# Designing a nanobody against a bacterial DUF4258 domain-containing protein

The target is a bacterial DUF4258 domain-containing protein: MNYDTIRQCVQGCRFTDHARREMETEPLGRISVDEILGVLDSGGIIEEYPDDGPYPSCLIFGRTQEGRPLHVVCAPVVDEGRLIIITVYQPDPARWEADWRRRKVR

The starting nanobody, numbered sequentially along its chain: QVQLQESGGGLVQPGGSLRLSCAASGFTLSKYSMYWVRQAPEKGLEWVSTISSSRNTTYYKDSVKGRFTVSRDNAKNTLYLQMNSLKPEDAAQYYCATLETKGDVRYAYRGQGTQVTVSS

The predicted pose of the binder on its target:
Amino acid sequence: MNYDTIRQCVQGCRFTDHARREMETEPLGRISVDEILGVLDSGGIIEEYPDDGPYPSCLIFGRTQEGRPLHVVCAPVVDEGRLIIITVYQPDPARWEADWRRRKVR
Amino acid sequence: QVQLQESGGGLVQPGGSLRLSCAASGFTLSKYSMYWVRQAPEKGLEWVSTISSSRNTTYYKDSVKGRFTVSRDNAKNTLYLQMNSLKPEDAAQYYCATLETKGDVRYAYRGQGTQVTVSS
Repeated sequence: MNYDTIRQCVQGCRFTDHARREMETEPLGRISVDEILGVLDSGGIIEEYPDDGPYPSCLIFGRTQEGRPLHVVCAPVVDEGRLIIITVYQPDPARWEADWRRRKVR
Repeated sequence: QVQLQESGGGLVQPGGSLRLSCAASGFTLSKYSMYWVRQAPEKGLEWVSTISSSRNTTYYKDSVKGRFTVSRDNAKNTLYLQMNSLKPEDAAQYYCATLETKGDVRYAYRGQGTQVTVSS
């Protein structure tokens, strides 16, 4: 999938119950809807999960206006004009390189 | 037993400086990524700064970048936040933190915090 697919679906953005709980309980501070929308607007796809069900999903990295790095897992549902936000978190420097795009090698 | 204790807060005028300390016990601070977070009255917790475990790479919220410096002294098992050019919007309870993941759950270990007040 490409980023134009994400942009097509952003106006129909919906948050799962799991994503909403993660936003409220993020240990480094609450993640707001505005922060997520900013990341979706300016970010990029860094991983794809074509085998996810019921819809293929992807991992997006971006920075908020304040420079906060965020990862957003979402699934575009093009036929319905919806973007399902599945998971949101601030990435851990123990698991991600300084660019927040490459996983650290094990 | 993991414990974190913040200190060094106080009252300063705008433009002033403070150095916060975070003493760690029950674990080796250098083995973990460490965080500074803050909470202003009637606001949620806000990420301020990170220092990574392996390379001492530092990360900052944009509004504090250039004014705040996170560092650590591994011999003293202590984390620091040097805050310069303080603004009224920096007034908050400041906490140091480390995170631990067990299974699918992330746990935050934070101290009780230290208060920073910025007023003329």

All structures and binding changes described here are computed predictions, not experimental measurements.

## The surface facing target Leu28 and Pro93

What does Tyr35Phe do to the starting design, our first parent? The nanobody's Tyr35, in CDR1, rests against target Leu28.

Result: The modelled interface deteriorates, and the parent stays. No reliable pose emerges for the variant, so the contacts cannot explain why losing the hydroxyl hurts.

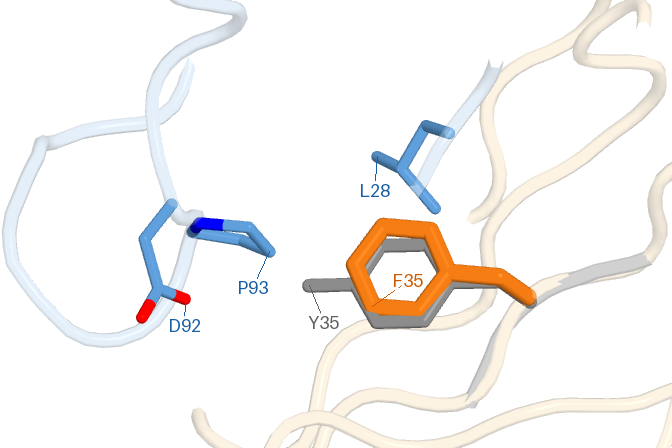
Tyr35Phe overlaid on the parent's pose, with the old side chain gray, the new one orange, and target Leu28, Asp92 and Pro93 blue. These views use one predicted model apiece and draw its polar contacts as dashes; only those that persist from model to model count as bonds in the text.

What happens with Thr50Tyr in CDR2, where the threonine only grazes target Pro93?

Result: This mutation is predicted to weaken binding and is dropped. The variant's placement is uncertain, but a tyrosine ring may need more room than the site offers.

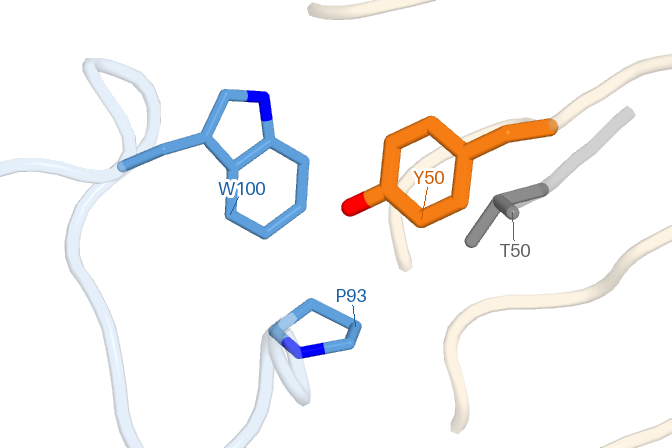
Thr50Tyr beside target Pro93 and Trp100.

## CDR3 and the target's charged loops

How does Arg106Gln fare? This CDR3 arginine forms a salt bridge with target Glu26 and leans on target Pro27.

Result: The change is expected to reduce affinity, so arginine stays. There is no dependable pose to inspect, though neutral glutamine cannot supply the charge pairing, which is the likely cost.

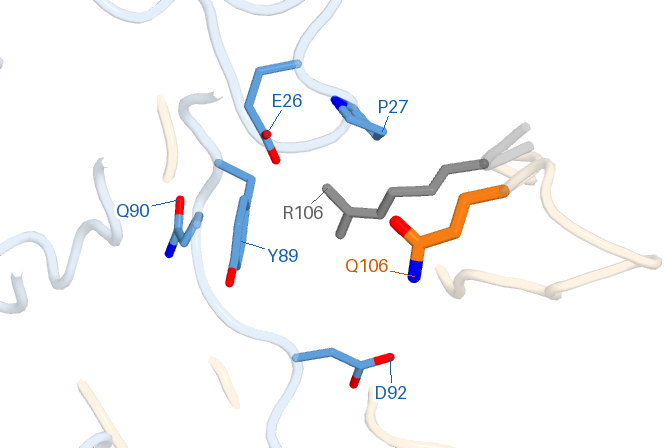
Arg106Gln with target Glu26, Pro27 and nearby residues.

What about Thr101Tyr, also in CDR3? The threonine makes only glancing contact with target Arg95.

Result: The modelled interface improves, and this variant becomes the parent. Tyr101 hydrogen-bonds to target Asp92 and lies against both Asp92 and Arg95, probably because the longer side chain spans a gap that threonine cannot.

Elsewhere, nanobody Leu45 gains a backbone hydrogen bond with target Arg30, while nanobody Ser52 and Leu99 meet target Pro93 and Asp92, respectively. Nanobody Trp47 loses its packing against target Leu28.

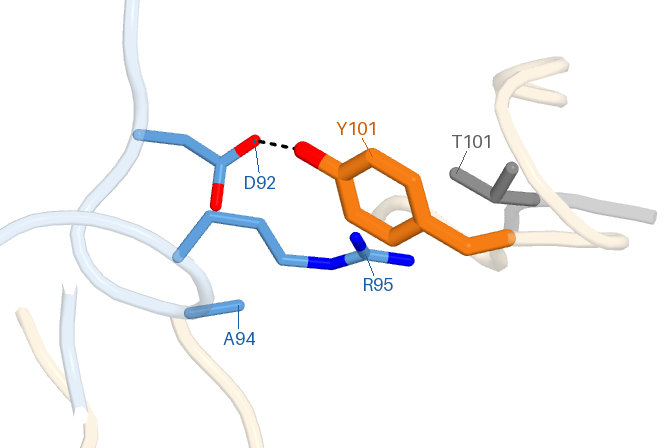
Thr101Tyr with target Asp92, Ala94 and Arg95.

## The edge of CDR2

What does Ser54Asp change? This CDR2 serine has no consistent contact with the target.

Result: The mutation is predicted to strengthen binding greatly and joins Tyr101 in the parent. Asp54 forms a salt bridge with target Lys104, so the gain likely comes from giving an idle position a complementary charge.

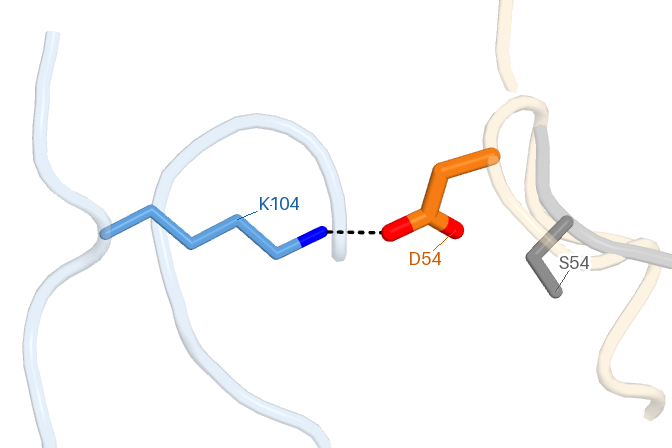
Ser54Asp with target Lys104.

## CDR3 and CDR1 around target Asp92

How does the design respond to Leu99Tyr? In CDR3, Leu99 touches target Pro27, Leu28 and Asp92.

Result: The modelled interface deteriorates sharply, and leucine is retained. The variant has no well-defined pose. A long, rigid ring may fit poorly where leucine sits between two target loops.

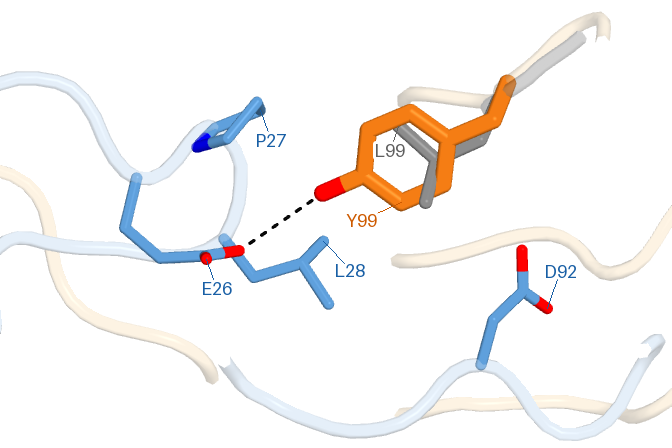
Leu99Tyr among target Glu26, Pro27, Leu28 and Asp92.

What follows from Tyr101Ala? In the current parent, this tyrosine hydrogen-bonds to target Asp92 and contacts target Asp92, Ala94 and Arg95.

Result: Alanine is expected to reduce affinity substantially, so Tyr101 stays. No trustworthy complex is predicted. Both alanine and threonine trail tyrosine here, suggesting that its reach, ring surface or hydroxyl matters.

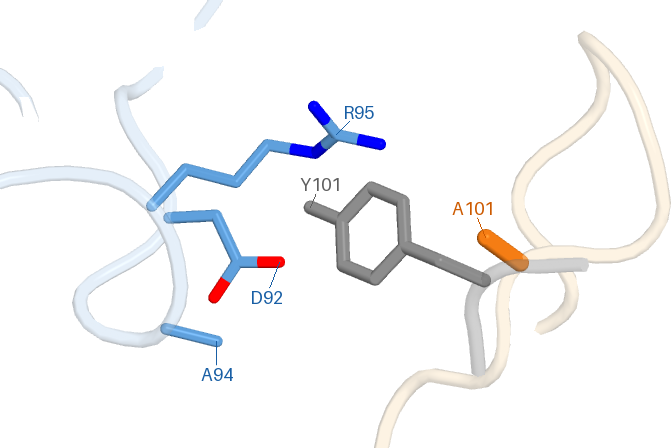
Tyr101Ala with target Asp92, Ala94 and Arg95.

What does Tyr35Phe do in a parent carrying Asp54 and Tyr101? The CDR1 tyrosine now lies against target Leu28 and Pro93.

Result: The modelled interface improves markedly, and Phe35 is carried forward. The ring keeps both contacts. Nearby, nanobody Ser33 gains hydrogen bonds to target Asp92 and the backbone of target Ala94, while the backbone of nanobody Gly103 loses its hydrogen bond to target Arg95.

Removing the hydroxyl may let CDR1 settle better against this loop. The same mutation was unfavorable in the starting design, so its effect appears to depend on Asp54, Tyr101 or both.

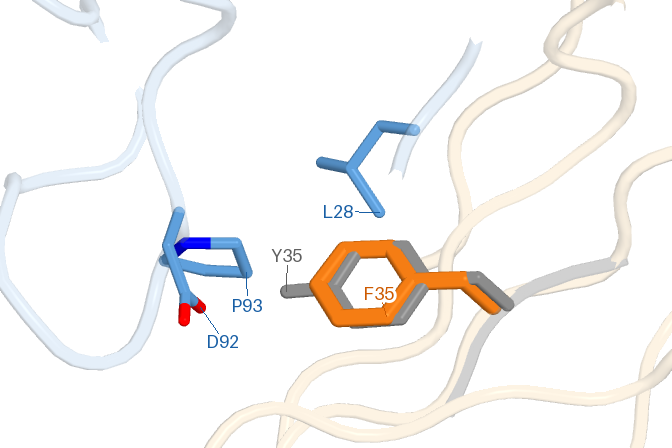
Tyr35Phe with target Leu28, Asp92 and Pro93.

And Phe35Asp? The parent's phenylalanine contacts target Leu28 and Pro93.

Result: Aspartate is predicted to weaken binding severely and is discarded. Its pose is unresolved, but a short, charged side chain is probably a poor partner for these nonpolar residues.

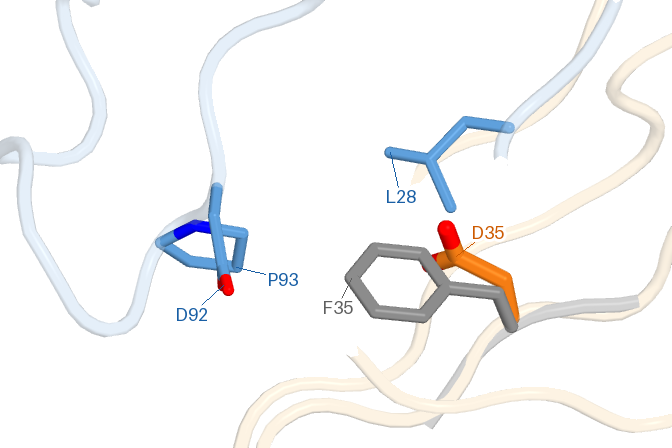
Phe35Asp overlaid on the parent's pose, with target Leu28, Asp92 and Pro93.

## CDR2 along target Trp100 and Pro93

What is the effect of Tyr59Val? This CDR2 tyrosine rests on target Trp100.

Result: Predicted binding is about the same, and the parent stays. Val59 only brushes target Arg63 and Trp100, and nanobody Trp47 loses its backbone hydrogen bond with target Leu28. Nanobody Thr57 picks up contacts with target Pro93 and Trp100, which may compensate.

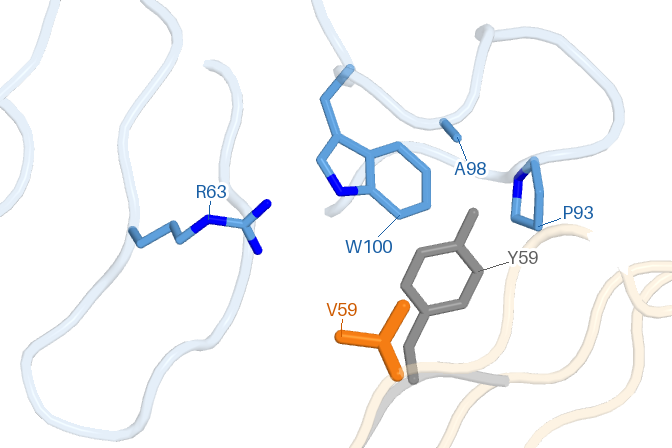
Tyr59Val with target Arg63, Pro93, Ala98 and Trp100.

How does Tyr59Trp compare, replacing the same tyrosine against target Trp100?

Result: Expected affinity hardly moves, and the mutation is not kept. Trp59 reaches target Pro93 and Ala98 as well as Trp100, yet the broader contact brings no evident advantage.

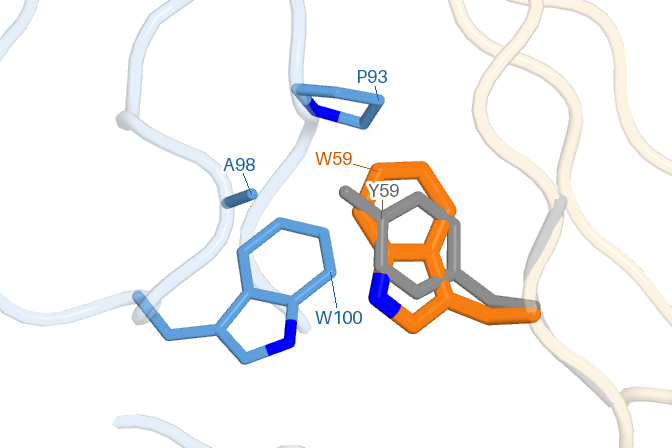
Tyr59Trp with target Pro93, Ala98 and Trp100.

What if Tyr59Pro replaces that ring beside target Trp100?

Result: The modelled interface holds level, leaving Tyr59 in the parent. Pro59 scarcely reaches target Trp100, while nanobody Thr57 settles against target Pro93, Ala98 and Trp100. As with valine, the neighbor may cover for a smaller residue.

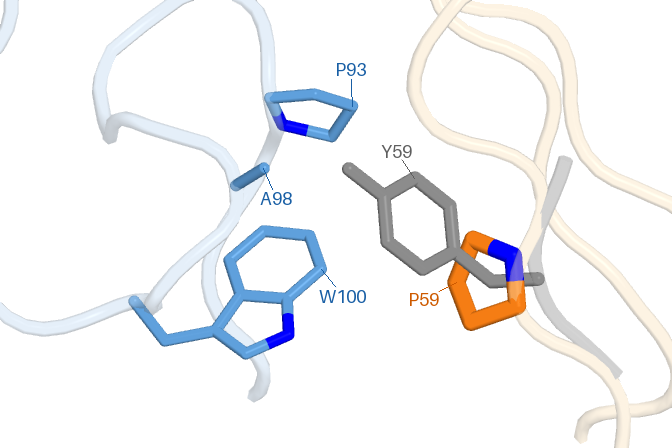
Tyr59Pro with target Pro93, Ala98 and Trp100.

What comes of Ser52Gly? This CDR2 serine sits against target Pro93.

Result: Little change in binding is predicted, and serine stays. Glycine keeps only a faint contact with target Pro93, suggesting that the serine side chain contributes little.

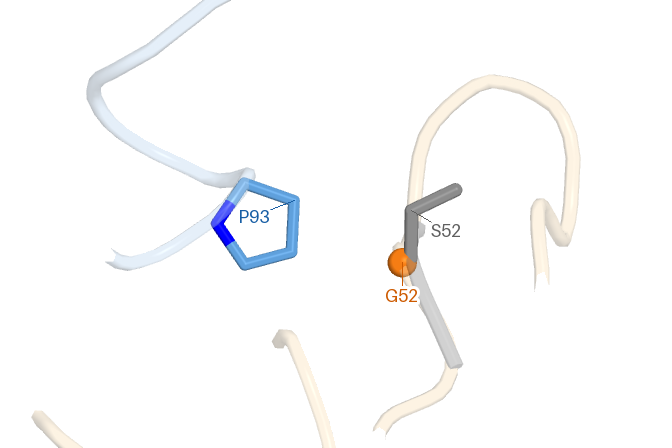
Ser52Gly beside target Pro93.

What does Ser53Asp do next door, where the serine has no lasting target contact?

Result: Affinity is expected to stay much the same, so the parent is unchanged. Asp53 touches target Ala94 and forms a salt bridge with target Lys104. Nanobody Asp54 already pairs with that lysine, which may leave little for another acid to gain.

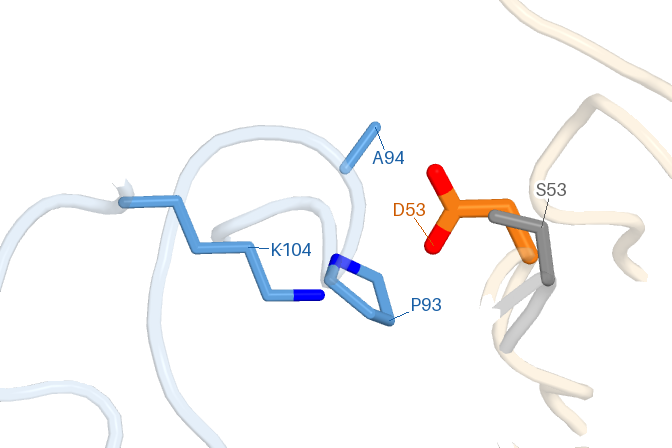
Ser53Asp with target Pro93, Ala94 and Lys104.

How does Thr50Tyr fare in the current parent, where the threonine now packs against target Pro93?

Result: The modelled interface deteriorates greatly, and Thr50 remains. The variant cannot be placed with confidence. Tyrosine loses in both backgrounds, consistent with too little space for its ring.

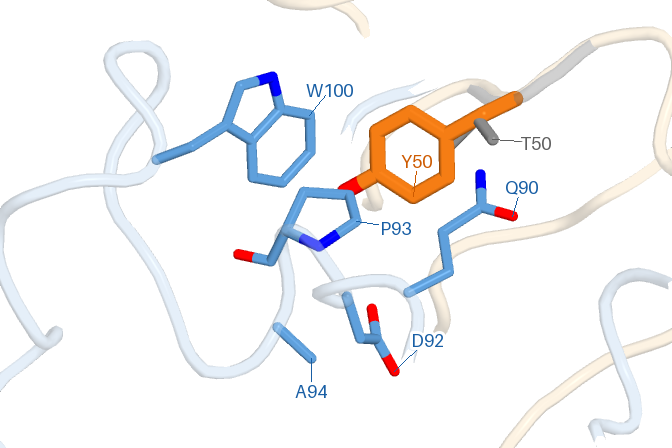
Thr50Tyr overlaid on the parent's pose, with target Pro93, Trp100 and nearby residues.

## CDR1 and CDR2 from target Asp92 to Lys104

What happens with Ser33Arg? This CDR1 serine touches target Pro93 and hydrogen-bonds to target Asp92 and the backbone of target Ala94.

Result: Arginine is predicted to weaken binding considerably and is not adopted. No clear pose emerges. Although arginine could in principle pair with target Asp92, it is probably too long to reproduce serine's close hydrogen bonds.

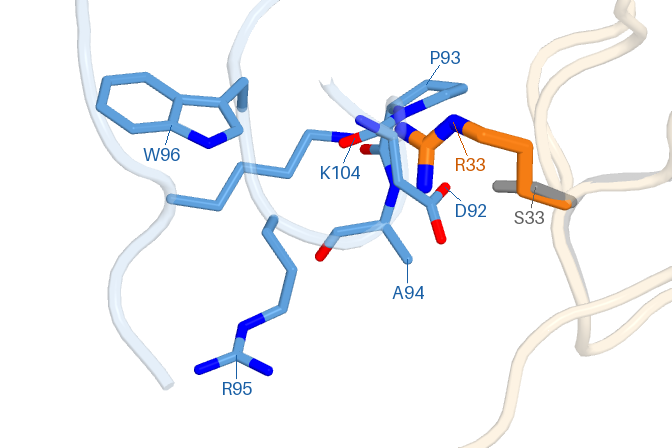
Ser33Arg overlaid on the parent's pose, with target Asp92, Pro93, Ala94 and nearby residues.

What does Phe35Leu do at the CDR1 ring's contact with target Leu28 and Pro93?

Result: This swap is expected to reduce affinity sharply, so Phe35 stays. The variant's contacts are uncertain. Since leucine is also nonpolar, the site seems to need the ring's size or flat shape as well.

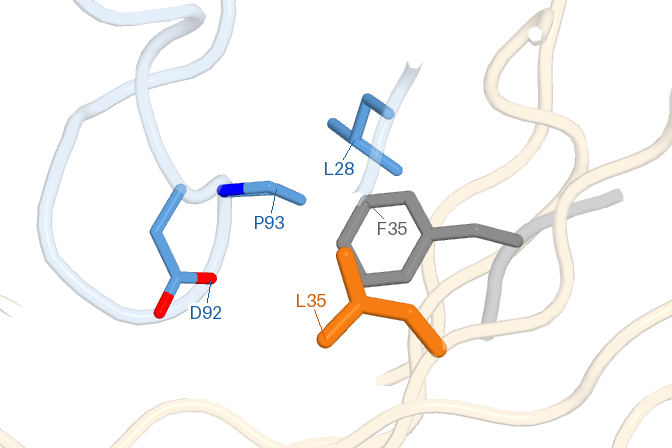
Phe35Leu with target Leu28, Asp92 and Pro93.

How does Asp54Trp play out? The CDR2 aspartate forms a salt bridge with target Lys104.

Result: The modelled interface deteriorates substantially, and aspartate is kept. With no reliable pose, the lost charge and the added bulk are both plausible causes.

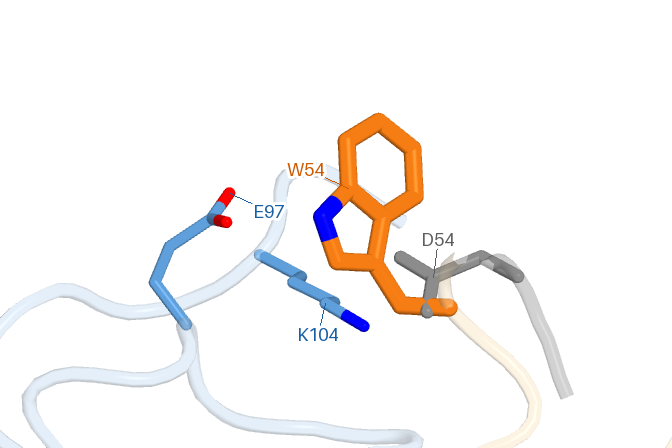
Asp54Trp overlaid on the parent's pose, with target Glu97 and Lys104.

What about Ser33Lys? The parent's serine contacts target Pro93 and hydrogen-bonds with target Asp92 and the Ala94 backbone.

Result: Lysine is predicted to weaken binding greatly, and Ser33 stays. The complex is poorly defined, but as with arginine, a long, positive side chain probably crowds a spot suited to a small, polar one.

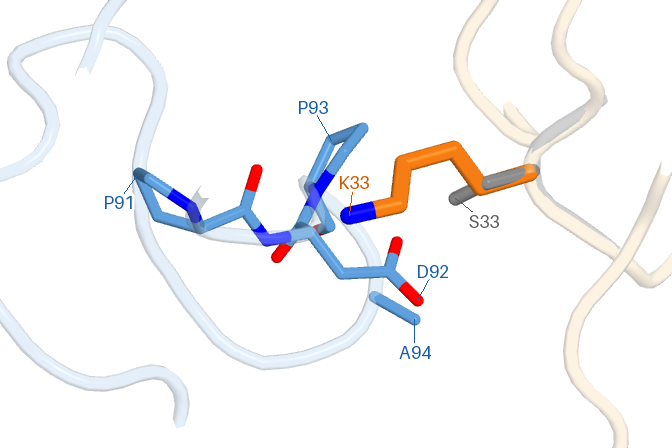
Ser33Lys overlaid on the parent's pose, with target Pro91, Asp92, Pro93 and Ala94.

## The whole interface

The best design combines Tyr35Phe, Ser54Asp and Thr101Tyr. Its interface is modelled with confidence, and it is predicted to bind far better than the starting nanobody.

Its sequence: QVQLQESGGGLVQPGGSLRLSCAASGFTLSKYSMFWVRQAPEKGLEWVSTISSDRNTTYYKDSVKGRFTVSRDNAKNTLYLQMNSLKPEDAAQYYCATLEYKGDVRYAYRGQGTQVTVSS

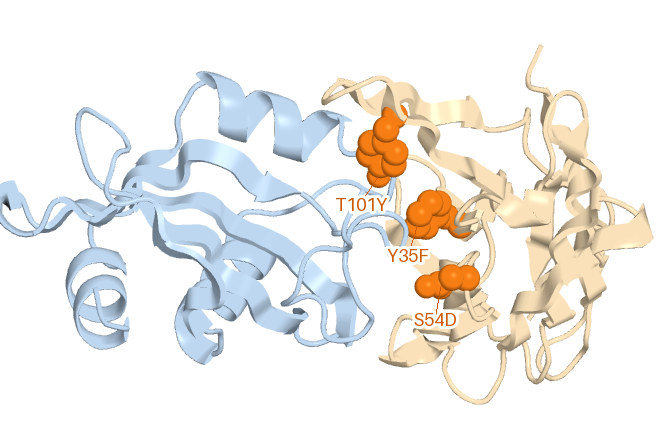
The final complex, with the target pale blue, the nanobody pale orange and the side chains that differ from the start as orange spheres.

The predictions favor a binder that fits closely around the target loop from Asp92 to Arg95. On the nanobody, that means tyrosine at 101 for packing and hydrogen bonding, a small, hydrogen-bonding serine at 33, and aspartate at 54 to pair with target Lys104. With Asp54 and Tyr101 present, phenylalanine is preferred at 35, against target Leu28 and Pro93. Nanobody Leu99 and a positive Arg106 are favored beside target Pro27, with the arginine pairing with target Glu26.

The framework also makes contacts, though no variant tests them. Nanobody Val37, Leu45 and Trp47 meet target Leu28 to Arg30, with Trp47 also lying against target Arg68, Pro69 and Gln90. Nanobody residues 61 to 63 gather around target Glu66.

Nanobody positions 52, 53 and 59 tolerate the substitutions tried, without clear gain. The predictions argue against tyrosine at 50 or 99, long positive side chains at 33, nonaromatic residues at 35, small residues at 101, and giving up the charge at 54 or 106.